Designing a minibinder against a Bacillus haynesii site-specific integrase

This site poses a problem of mixed chemistry. The target, a site-specific integrase from Bacillus haynesii (possibly a single domain of it), presents helices on which hydrophobic side chains lie among lysines and small polar groups, next to a loop with exposed backbone. A binder has to cover the greasy parts while compensating any polar group that it cuts off from water.

The target sequence is: MLKTKKFLGRRATDQEIKILLSLLDLTDFVQLRDATALLLMYKTGMRVGMLANLKEEHIDFNGELLRLTGEIVKNREPLLLPFDETLAQLLSVLVNKNDEIRRTYKKDNKFVFLTKYGNQIATGPSNNNIQKRLNRYAREYGLRI

The starting minibinder, 68 residues long, is: DDDDDDEDDDEDEAKEKKPALKGYRAFLREQRKLVQEALEEGDENLEDKLWKLVELGAKYAAEYWKNQ

A model of the two together, with the target as the first chain:
């Protein structure tokens, strides 16, 4: 039996992550973005800091992998992170919607994960917004699980 | 065409012709029920079921956002 059944501050289990992914409302942009972020972090182990710096140039849709090079990996070796068809679909949808958001708010960036106003998601101490939001979703849908 | 006035479920498909959004919300409601039941029953196939639902949700999202 795992000793991770803490009431407060516990890590999400694999099952809880999959439950949340199956329940998020993907017709809402913020939930679409958060579901894509959650699936990407789950499949690749990418942390929020790297996620926030992900750009469209890093996505090789034809090869079904992320090509993480340059500043996003600092001074480390390039990383090639495969993704499956489900993640490819979500990334494609998100990237297309991001173009509309950038046009609406006149933003000039190519980040994959944007706020609903077209800015890069935060990566500092207050950038727990994604984790706080995922925890709130989990409470709303998983409190009775 | 047909005047489909069966009011129990979403069998009334002639009434509203917005199947993508209405069907997706019904899908989400169904999923919550299935997940809750599977957790209470200890369904051994829960993980496979959850992944199928994630896949289905991604396809539904692709269709929904294409039309926006």
């Amino acid at each position: 039996m795992l000793k991770t059944k803490k009431f407060l501050g516990r890590r999400a289990t694999d099952q809880e992550i999959k439950i949340l992914l199956s329940l998020l409302d993907l017709t809402d942009f913020v939930q679409l973005r958060d579901a894509t972020a959650l699936l990407l972090m789950y499949k690749t182990g990418m942390r929020v800091g790297m996620l926030a710096n992900l750009k469209e140039e890093h996505i090789d849709f034809n090869g079904e992998l992320l090509r993480l090079t340059g500043e996003i990996v600092k001074n480390r070796e390039p990383l090639l992170l495969p993704f499956d068809e489900t993640l490819a679909q979500l990334l494609s949808v998100l990237v297309n919607k991001n173009d509309e958001i950038r046009r609406t708010y006149k933003k000039d960036n190519k980040f994959v994960f944007l706020t609903k106003y077209g800015n890069q998601i935060a990566t500092g101490p207050s950038n727990n917004n994604i984790q706080k939001r995922l925890n709130r979703y989990a409470r709303e849908y998983g409190l009775r699980i | 065409d047909d005047d489909d006035d069966d009011e129990d479920d979403d069998e009334d498909e002639a009434k509203e012709k917005k199947p993508a959004l209405k069907g997706y919300r019904a899908f989400l409601r169904e999923q919550r029920k299935l997940v809750q039941e599977a957790l209470e029953e200890g369904d051994e196939n829960l993980e496979d079921k959850l992944w199928k639902l994630v896949e289905l949700g991604a396809k539904y999202a692709a269709e929904y956002w294409k039309n926006q």

All structures here, and all judgments of whether binding rises, falls or holds, are computed rather than measured.

The binder has an acidic N-terminal tail and meets the target with two helices. On helix 1, Tyr24, Leu28, Arg32, Val35 and Leu39 run along the target stretch from Ile19 to Thr27. On helix 2, Glu47, Leu50 and Trp51 gather around target Lys18, while Tyr64 and Trp65 reach the target loop at Thr27. Each mutant is made from the best design so far, called the incumbent, and compared with it.

1. The model suggests that Val54Ile and Gly57Asn together leave affinity for the target higher than before. Both sit on helix 2. Ile54 keeps the valine's contacts with target Leu21 and Ser22 and also reaches Lys18. Where Gly57 only grazed target Leu26, Asn57 rests against it and hydrogen-bonds to the target backbone at Leu21, Ser22 and Leu24. The binder shifts as well. Fuller packing and new hydrogen bonds could each help, so the credit cannot be divided. This mutant becomes the incumbent.

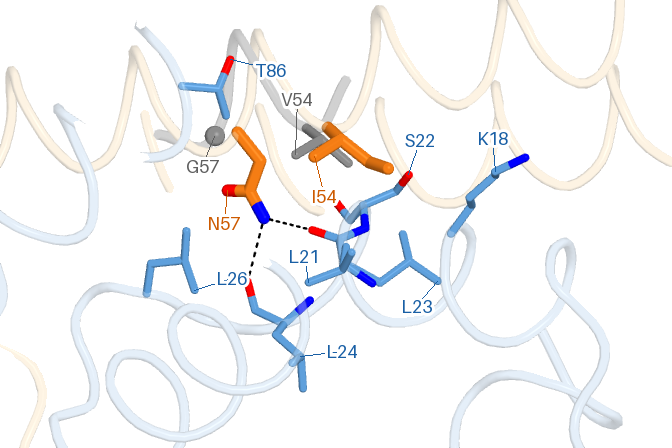
Val54Ile and Gly57Asn near target Lys18, Leu21, Ser22, Leu24 and Leu26, with old side chains gray, new ones orange and target residues blue. Dashes in these pictures mark polar contacts in a single prediction; the text goes by what most predictions agree on, which may be fewer bonds.

2. Predicted affinity class for Arg32Phe with Ile54Tyr: compromised. On helix 1, Phe32 meets target Leu23 and Tyr141, as the arginine did. Tyr54 leaves target Lys18 and extends to target Leu39, Thr86 and Leu90. The binder moves, and its Glu47 and Trp51 lose packing against target Lys18 and Tyr42, respectively. The bulky tyrosine is a plausible cause, though a double mutant cannot establish that.

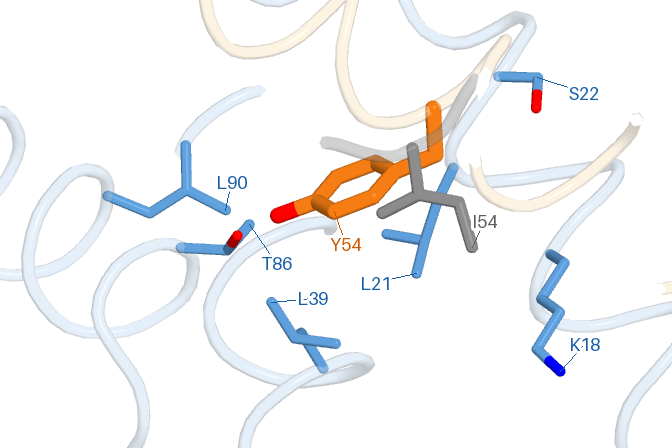
Ile54Tyr among target Lys18, Leu21, Ser22, Leu39, Thr86 and Leu90.

3. The Leu39Val variant is expected to leave this binder about as able to bind the target as before. Binder Leu39, on helix 1, lies against target Ile19, which the shorter valine only brushes. A smaller hydrophobic group seems tolerable here, but it brings no advantage and the incumbent keeps leucine.

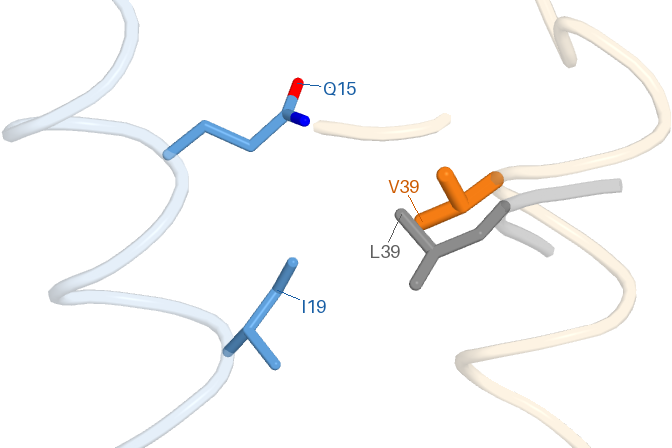
Binder mutation Leu39Val beside target Gln15 and Ile19.

4. The model suggests that Glu55Asp leaves affinity roughly where it was. Glu55, on helix 2, makes only glancing contact with target Thr86, whereas aspartate hydrogen-bonds to it in a shifted pose. The new bond may merely repay the cost of displacing water from both partners. The mutation is not kept.

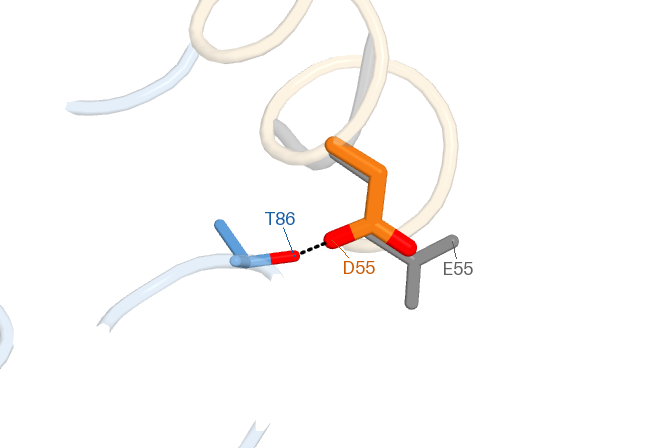
Glu55Asp next to target Thr86.

5. Predicted affinity class for Asp5His with Asp6Tyr: essentially unaltered. In the tail, Asp5 hydrogen-bonds to target Thr115 and lies against Tyr117, while His5 just skims target Lys116. Position 6 goes from a faint touch on that lysine to no lasting contact. These tail interactions appear to be worth little, and the incumbent stands.

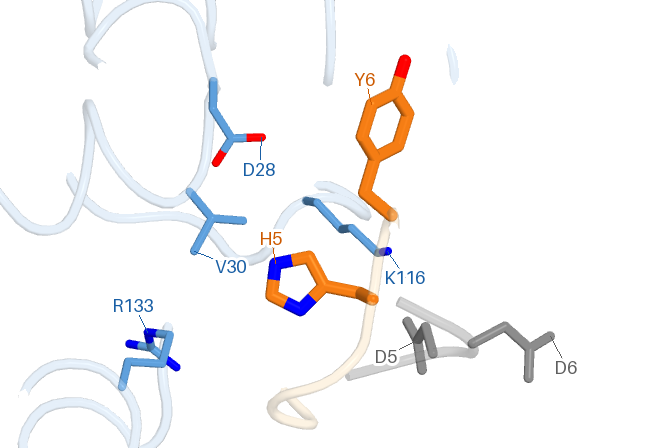
Asp5His and Asp6Tyr, with the old binder overlaid on the new pose, near target Asp28, Val30, Lys116 and Arg133.

6. The Glu7Met variant is predicted to bind about as well as the incumbent. Glu7, also in the tail, leans on target Lys116, which methionine hardly reaches. An acid beside a lysine looks attractive, but such a pairing on a flexible, solvated segment probably contributes little. Glu7 stays.

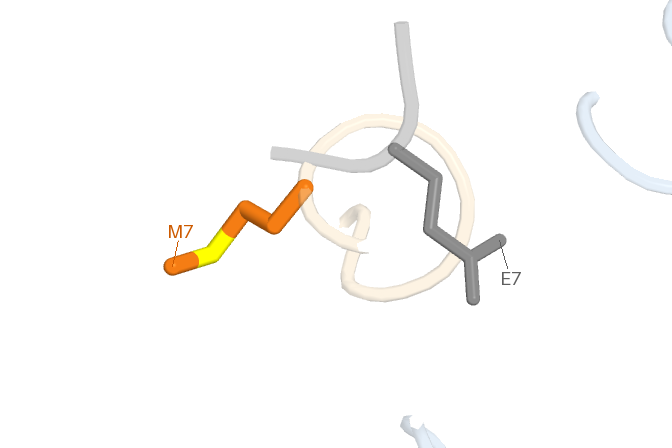
Glu7Met, with the old binder overlaid on the new pose and no target residue near enough to draw.

7. The model suggests that Ile54Asn leaves affinity lower than before. Asparagine hydrogen-bonds to the backbone of target Leu21 and still touches that residue, but gives up the isoleucine's packing against target Lys18 and Ser22. The likely lesson is that an added hydrogen bond cannot replace well-fitted nonpolar surface at this point on helix 2.

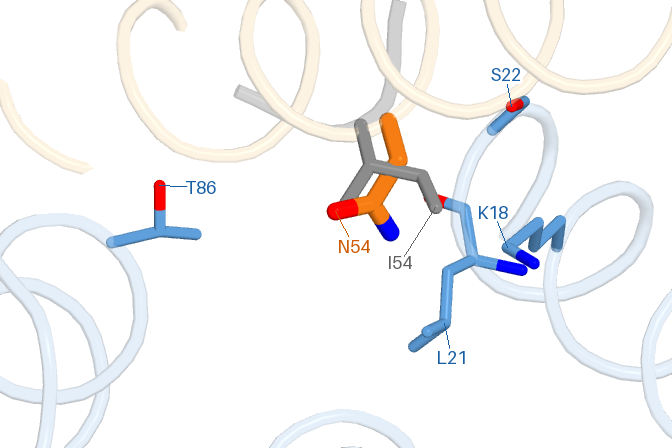
Ile54Asn with target Lys18, Leu21, Ser22 and Thr86.

8. Predicted affinity class for Ile54Tyr alone: compromised. The ring again abandons target Lys18 for target Leu39, Thr86 and Leu90, with a backbone hydrogen bond to Ser22. As the binder shifts, its Trp51 loses target Leu39 and Tyr42, and its Ala58 loses target Leu90. Tyrosine apparently gains contacts at its neighbors' expense. It is enough to cause a predicted loss without Arg32Phe, whose own effect remains unknown.

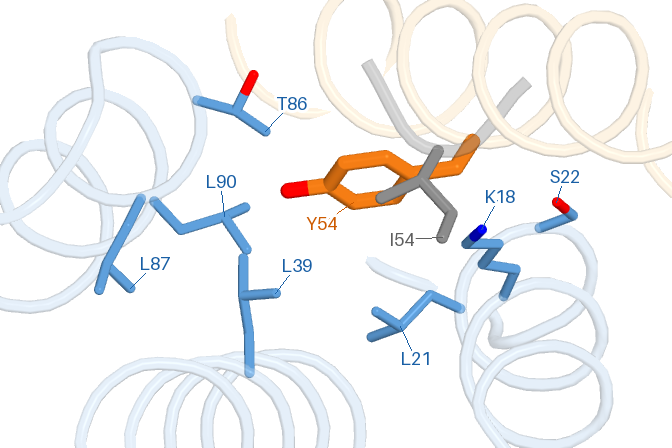
Ile54Tyr with target Lys18, Leu21, Ser22, Leu39, Thr86, Leu87 and Leu90.

9. The Asp3His variant is expected to leave the binder's hold on the target much the same. Asp3 grazes target Ala122 and Asn129, while histidine finds no steady partner. Farther along the tail, binder Asp12 gains a salt bridge to target Lys116. The tail may simply be exchanging one weak arrangement for another, and the mutation is set aside.

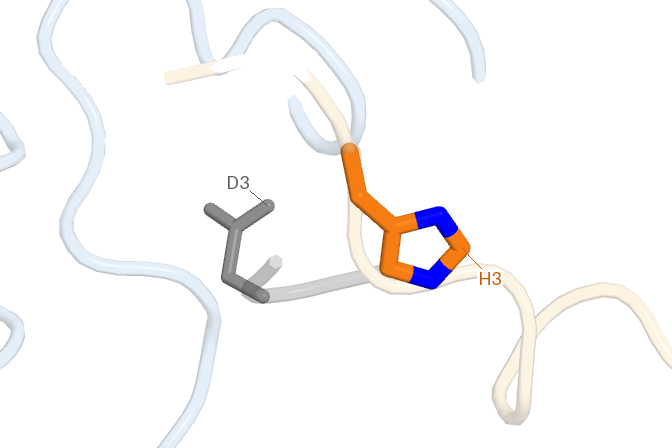
Asp3His, with the old binder superposed on the new pose and no target residue within drawing range.

10. The model suggests that Leu50Arg leaves affinity far lower than before. Leu50, on helix 2, covers target Lys18 and Ile19. Arginine loses Ile19 and lies against target Gln15 and Lys18, while binder Glu7 picks up target Tyr117. Uncovering a hydrophobic side chain and placing a positive charge beside a lysine could both contribute to so large a penalty.

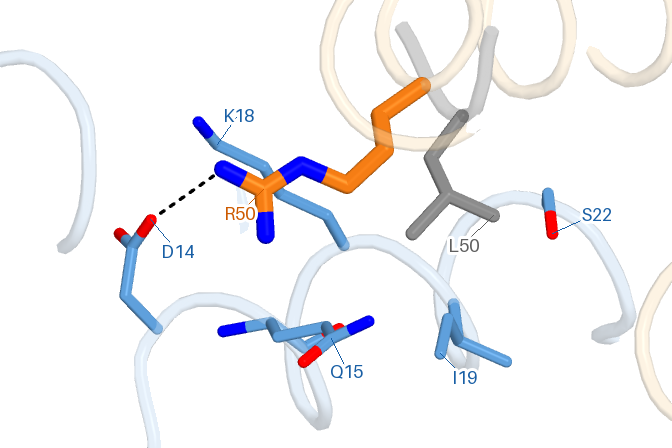
Leu50Arg among target Asp14, Gln15, Lys18, Ile19 and Ser22.

11. Predicted affinity class for Asp2Phe: improved. Asp2, near the tip of the tail, has no stable contact with the target, and phenylalanine only brushes target Ala122. So faint a contact does not explain the gain. The mutant becomes the incumbent, carrying Phe2 along with Ile54 and Asn57.

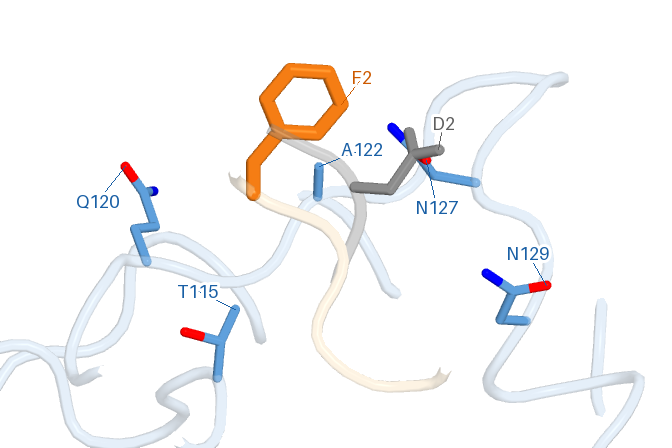
Asp2Phe with target Thr115, Gln120, Ala122, Asn127 and Asn129.

12. The Leu28Asn variant is predicted to leave this binder better able to bind the target. Leu28, on helix 1, presses a nonpolar side chain against target Asp25. Asparagine instead hydrogen-bonds to the backbone of target Leu23, and binder Tyr60 gains contact with target Thr27. Where a helix gives way to a loop, backbone groups often lack partners, so a small amide probably suits this spot better than leucine. Asn28 joins the incumbent.

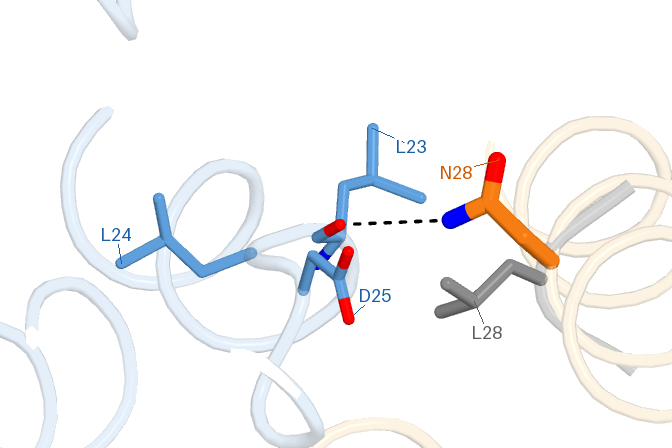
Leu28Asn beside target Leu23, Leu24 and Asp25.

13. The model suggests that Glu7Lys leaves affinity about where it was. Lysine loses the glutamate's contact with target Lys116, and the salt bridge from binder Asp4 to target Arg33 also disappears. Since neither removing nor reversing the charge matters much, position 7 seems to contribute little. The incumbent is unchanged.

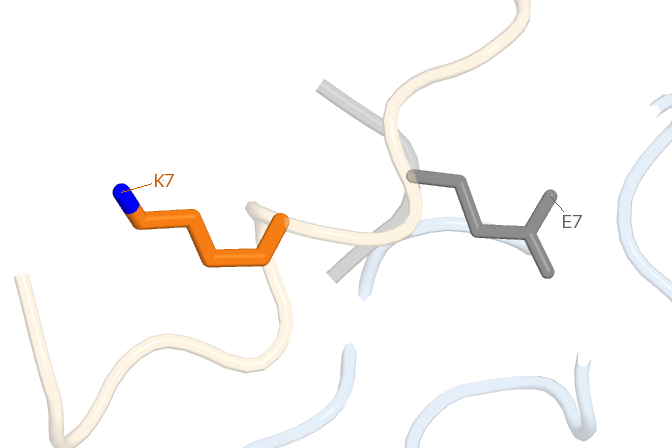
Glu7Lys, with the old binder laid over the new pose and no target residue close enough to show.

14. Predicted affinity class for Leu39Gln: severely compromised. In the incumbent, binder Leu39 contacts target Gln15 and Ile19, and glutamine retains only Ile19. The pose changes, with binder Leu46 meeting target Gln15 and binder Asp4 losing its salt bridge. Valine was tolerated here despite scant contact, so the likelier problem is a polar amide set against the target's isoleucine.

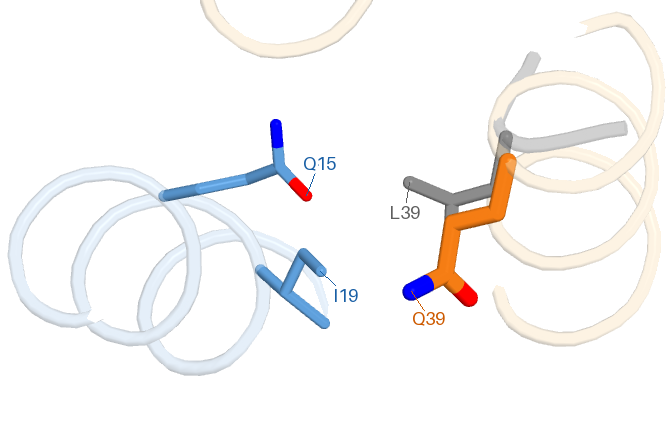
Binder mutation Leu39Gln beside target Gln15 and Ile19.

15. The variant combining Asp5Tyr and Tyr24Lys is expected to be less able to bind the target. Position 5 loses fleeting contacts around target Lys116 and Asn129. On helix 1, Tyr24 lies across target Asp25 and Thr27, whereas lysine forms a salt bridge to the former and a hydrogen bond to the latter. The binder moves and its tail changes partners, while binder Asn28 loses its bond to the backbone of target Leu23. Losing that bond and the aromatic packing may outweigh the new polar contacts, but neither mutation is tested alone.

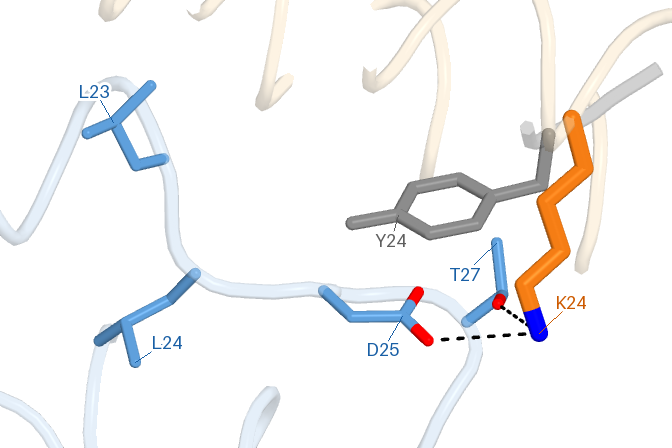
Tyr24Lys with target Leu23, Leu24, Asp25 and Thr27.

16. The model suggests that Asp9Ser leaves affinity much as it was. Asp9 skims target Lys116 and Tyr117, and serine skims only the lysine. Binder Glu7 gains target Tyr117 as binder Asp4 parts from target Arg33. This looks like another inconsequential reshuffling of the tail, and it is not carried forward.

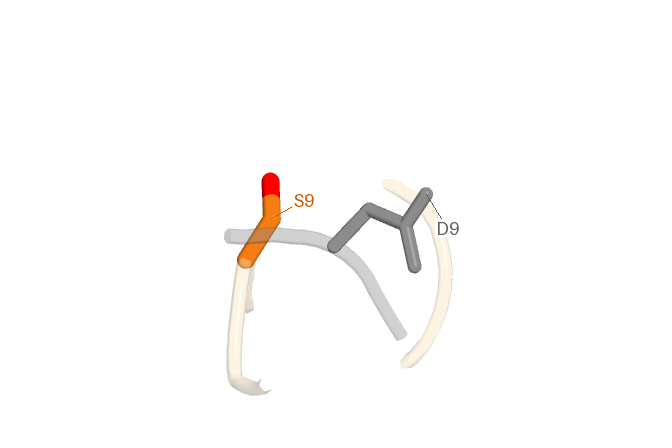
Asp9Ser, with the old binder overlaid on the new pose and no target residue near enough to appear.

17. Predicted affinity class for Asn57Phe: severely compromised. Phenylalanine touches target Ser22 but cannot reproduce the asparagine's hydrogen bonds to the target backbone at Leu21, Ser22 and Leu24, and it loses Leu26 too. In the shifted pose, binder Phe27 and Gln31 find new contacts, while binder Tyr24 loses target Thr27 and binder Asn28 loses its backbone bond. The ring probably both deprives the target backbone of a partner and displaces the surrounding interface.

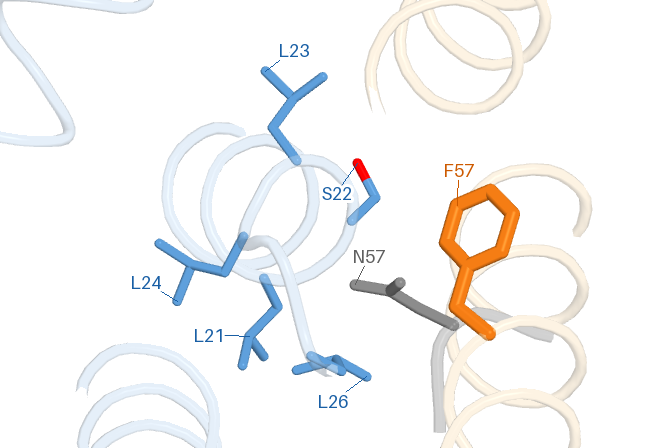
Asn57Phe against target Leu21, Ser22, Leu23, Leu24 and Leu26.

18. The Asn57Tyr variant is predicted to leave this binder far less able to bind the target. Tyrosine keeps contact with target Ser22 and Leu26, yet its hydroxyl replaces none of the backbone hydrogen bonds. The binder shifts, its Trp65 gaining target Asp28 and Phe29 while its Gln31 loses a bond to the backbone of target Ser22. Both aromatic substitutions point to a need for asparagine's compact size and hydrogen-bonding geometry.

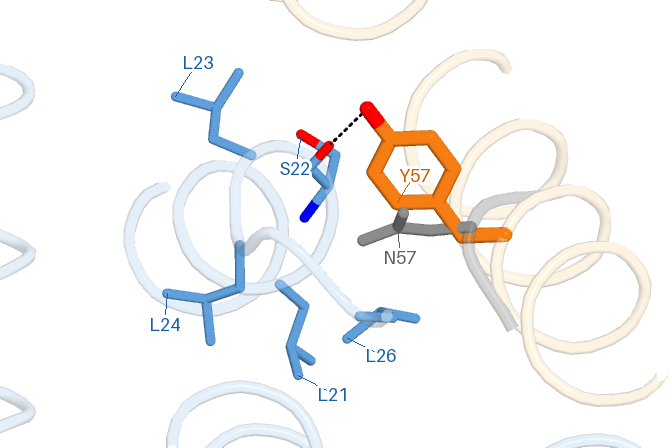
Asn57Tyr against target Leu21, Ser22, Leu23, Leu24 and Leu26.

19. The model suggests that Asp4Gly leaves affinity about where it was. Glycine removes the tail's salt bridge to target Arg33 and makes no lasting contact of its own. That bridge therefore seems dispensable, and its disappearance is unlikely to explain the earlier predicted losses. The incumbent keeps Asp4.

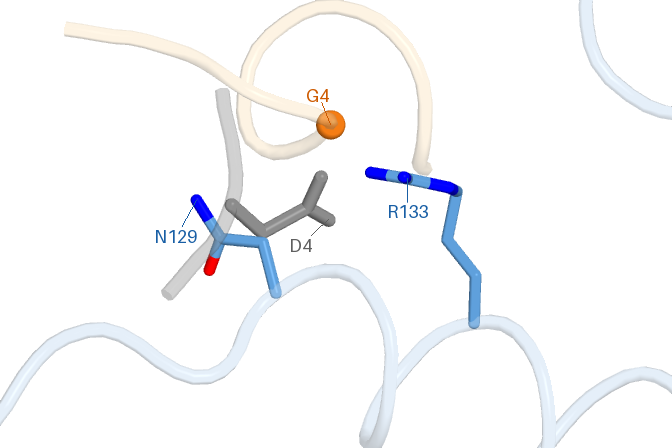
Asp4Gly, with the old binder superposed on the new pose, near target Asn129 and Arg133.

The best design overall is mutant 12, which carries Asp2Phe, Leu28Asn, Val54Ile and Gly57Asn. It is predicted to bind far better than the starting design, and its interface is modelled with confidence.

Its sequence is: DFDDDDEDDDEDEAKEKKPALKGYRAFNREQRKLVQEALEEGDENLEDKLWKLIELNAKYAAEYWKNQ

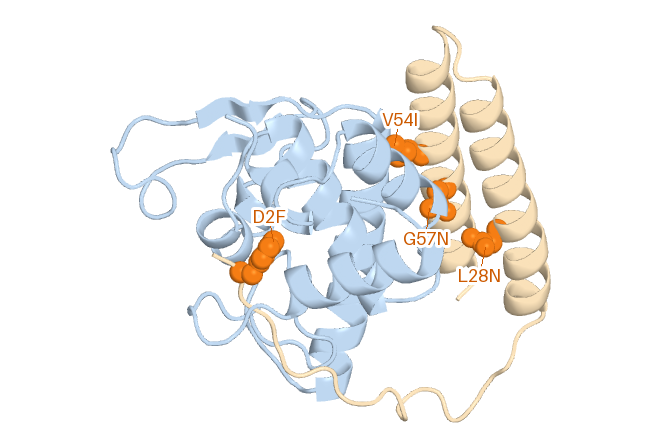
The whole final complex, with the target pale blue, the binder pale orange and side chains that differ from the start as orange spheres.

The predictions favor a binder that offers small amides to the target backbone from Leu21 to Leu24, where helix turns into loop. Binder Asn57 and Asn28 fill this role, with Gln31 bonding alongside them. Asparagine is preferred to leucine at position 28, and aromatic rings at position 57 carry a large predicted penalty.

Along target Lys18, Ile19 and Leu21, the predictions favor medium-sized aliphatic side chains on the binder: leucine or valine at 39, leucine at 50 and isoleucine at 54. They disfavor a polar amide at 39 or 54, arginine at 50 and a bulky tyrosine at 54. Binder Tyr24 is probably worth keeping, though the evidence comes from a double mutant. Binder Glu47, Trp51 and Trp65 also support the modelled interface, but their preferences are untested.

Most tail mutations make little predicted difference, and the gain from Phe2 has no clear structural explanation. Elsewhere, an extra hydrogen bond or salt bridge does not by itself signal improvement. What the predictions favor most consistently is aliphatic cover on the target helix and compact hydrogen-bonding groups at its end, each small enough to leave its neighbors in place.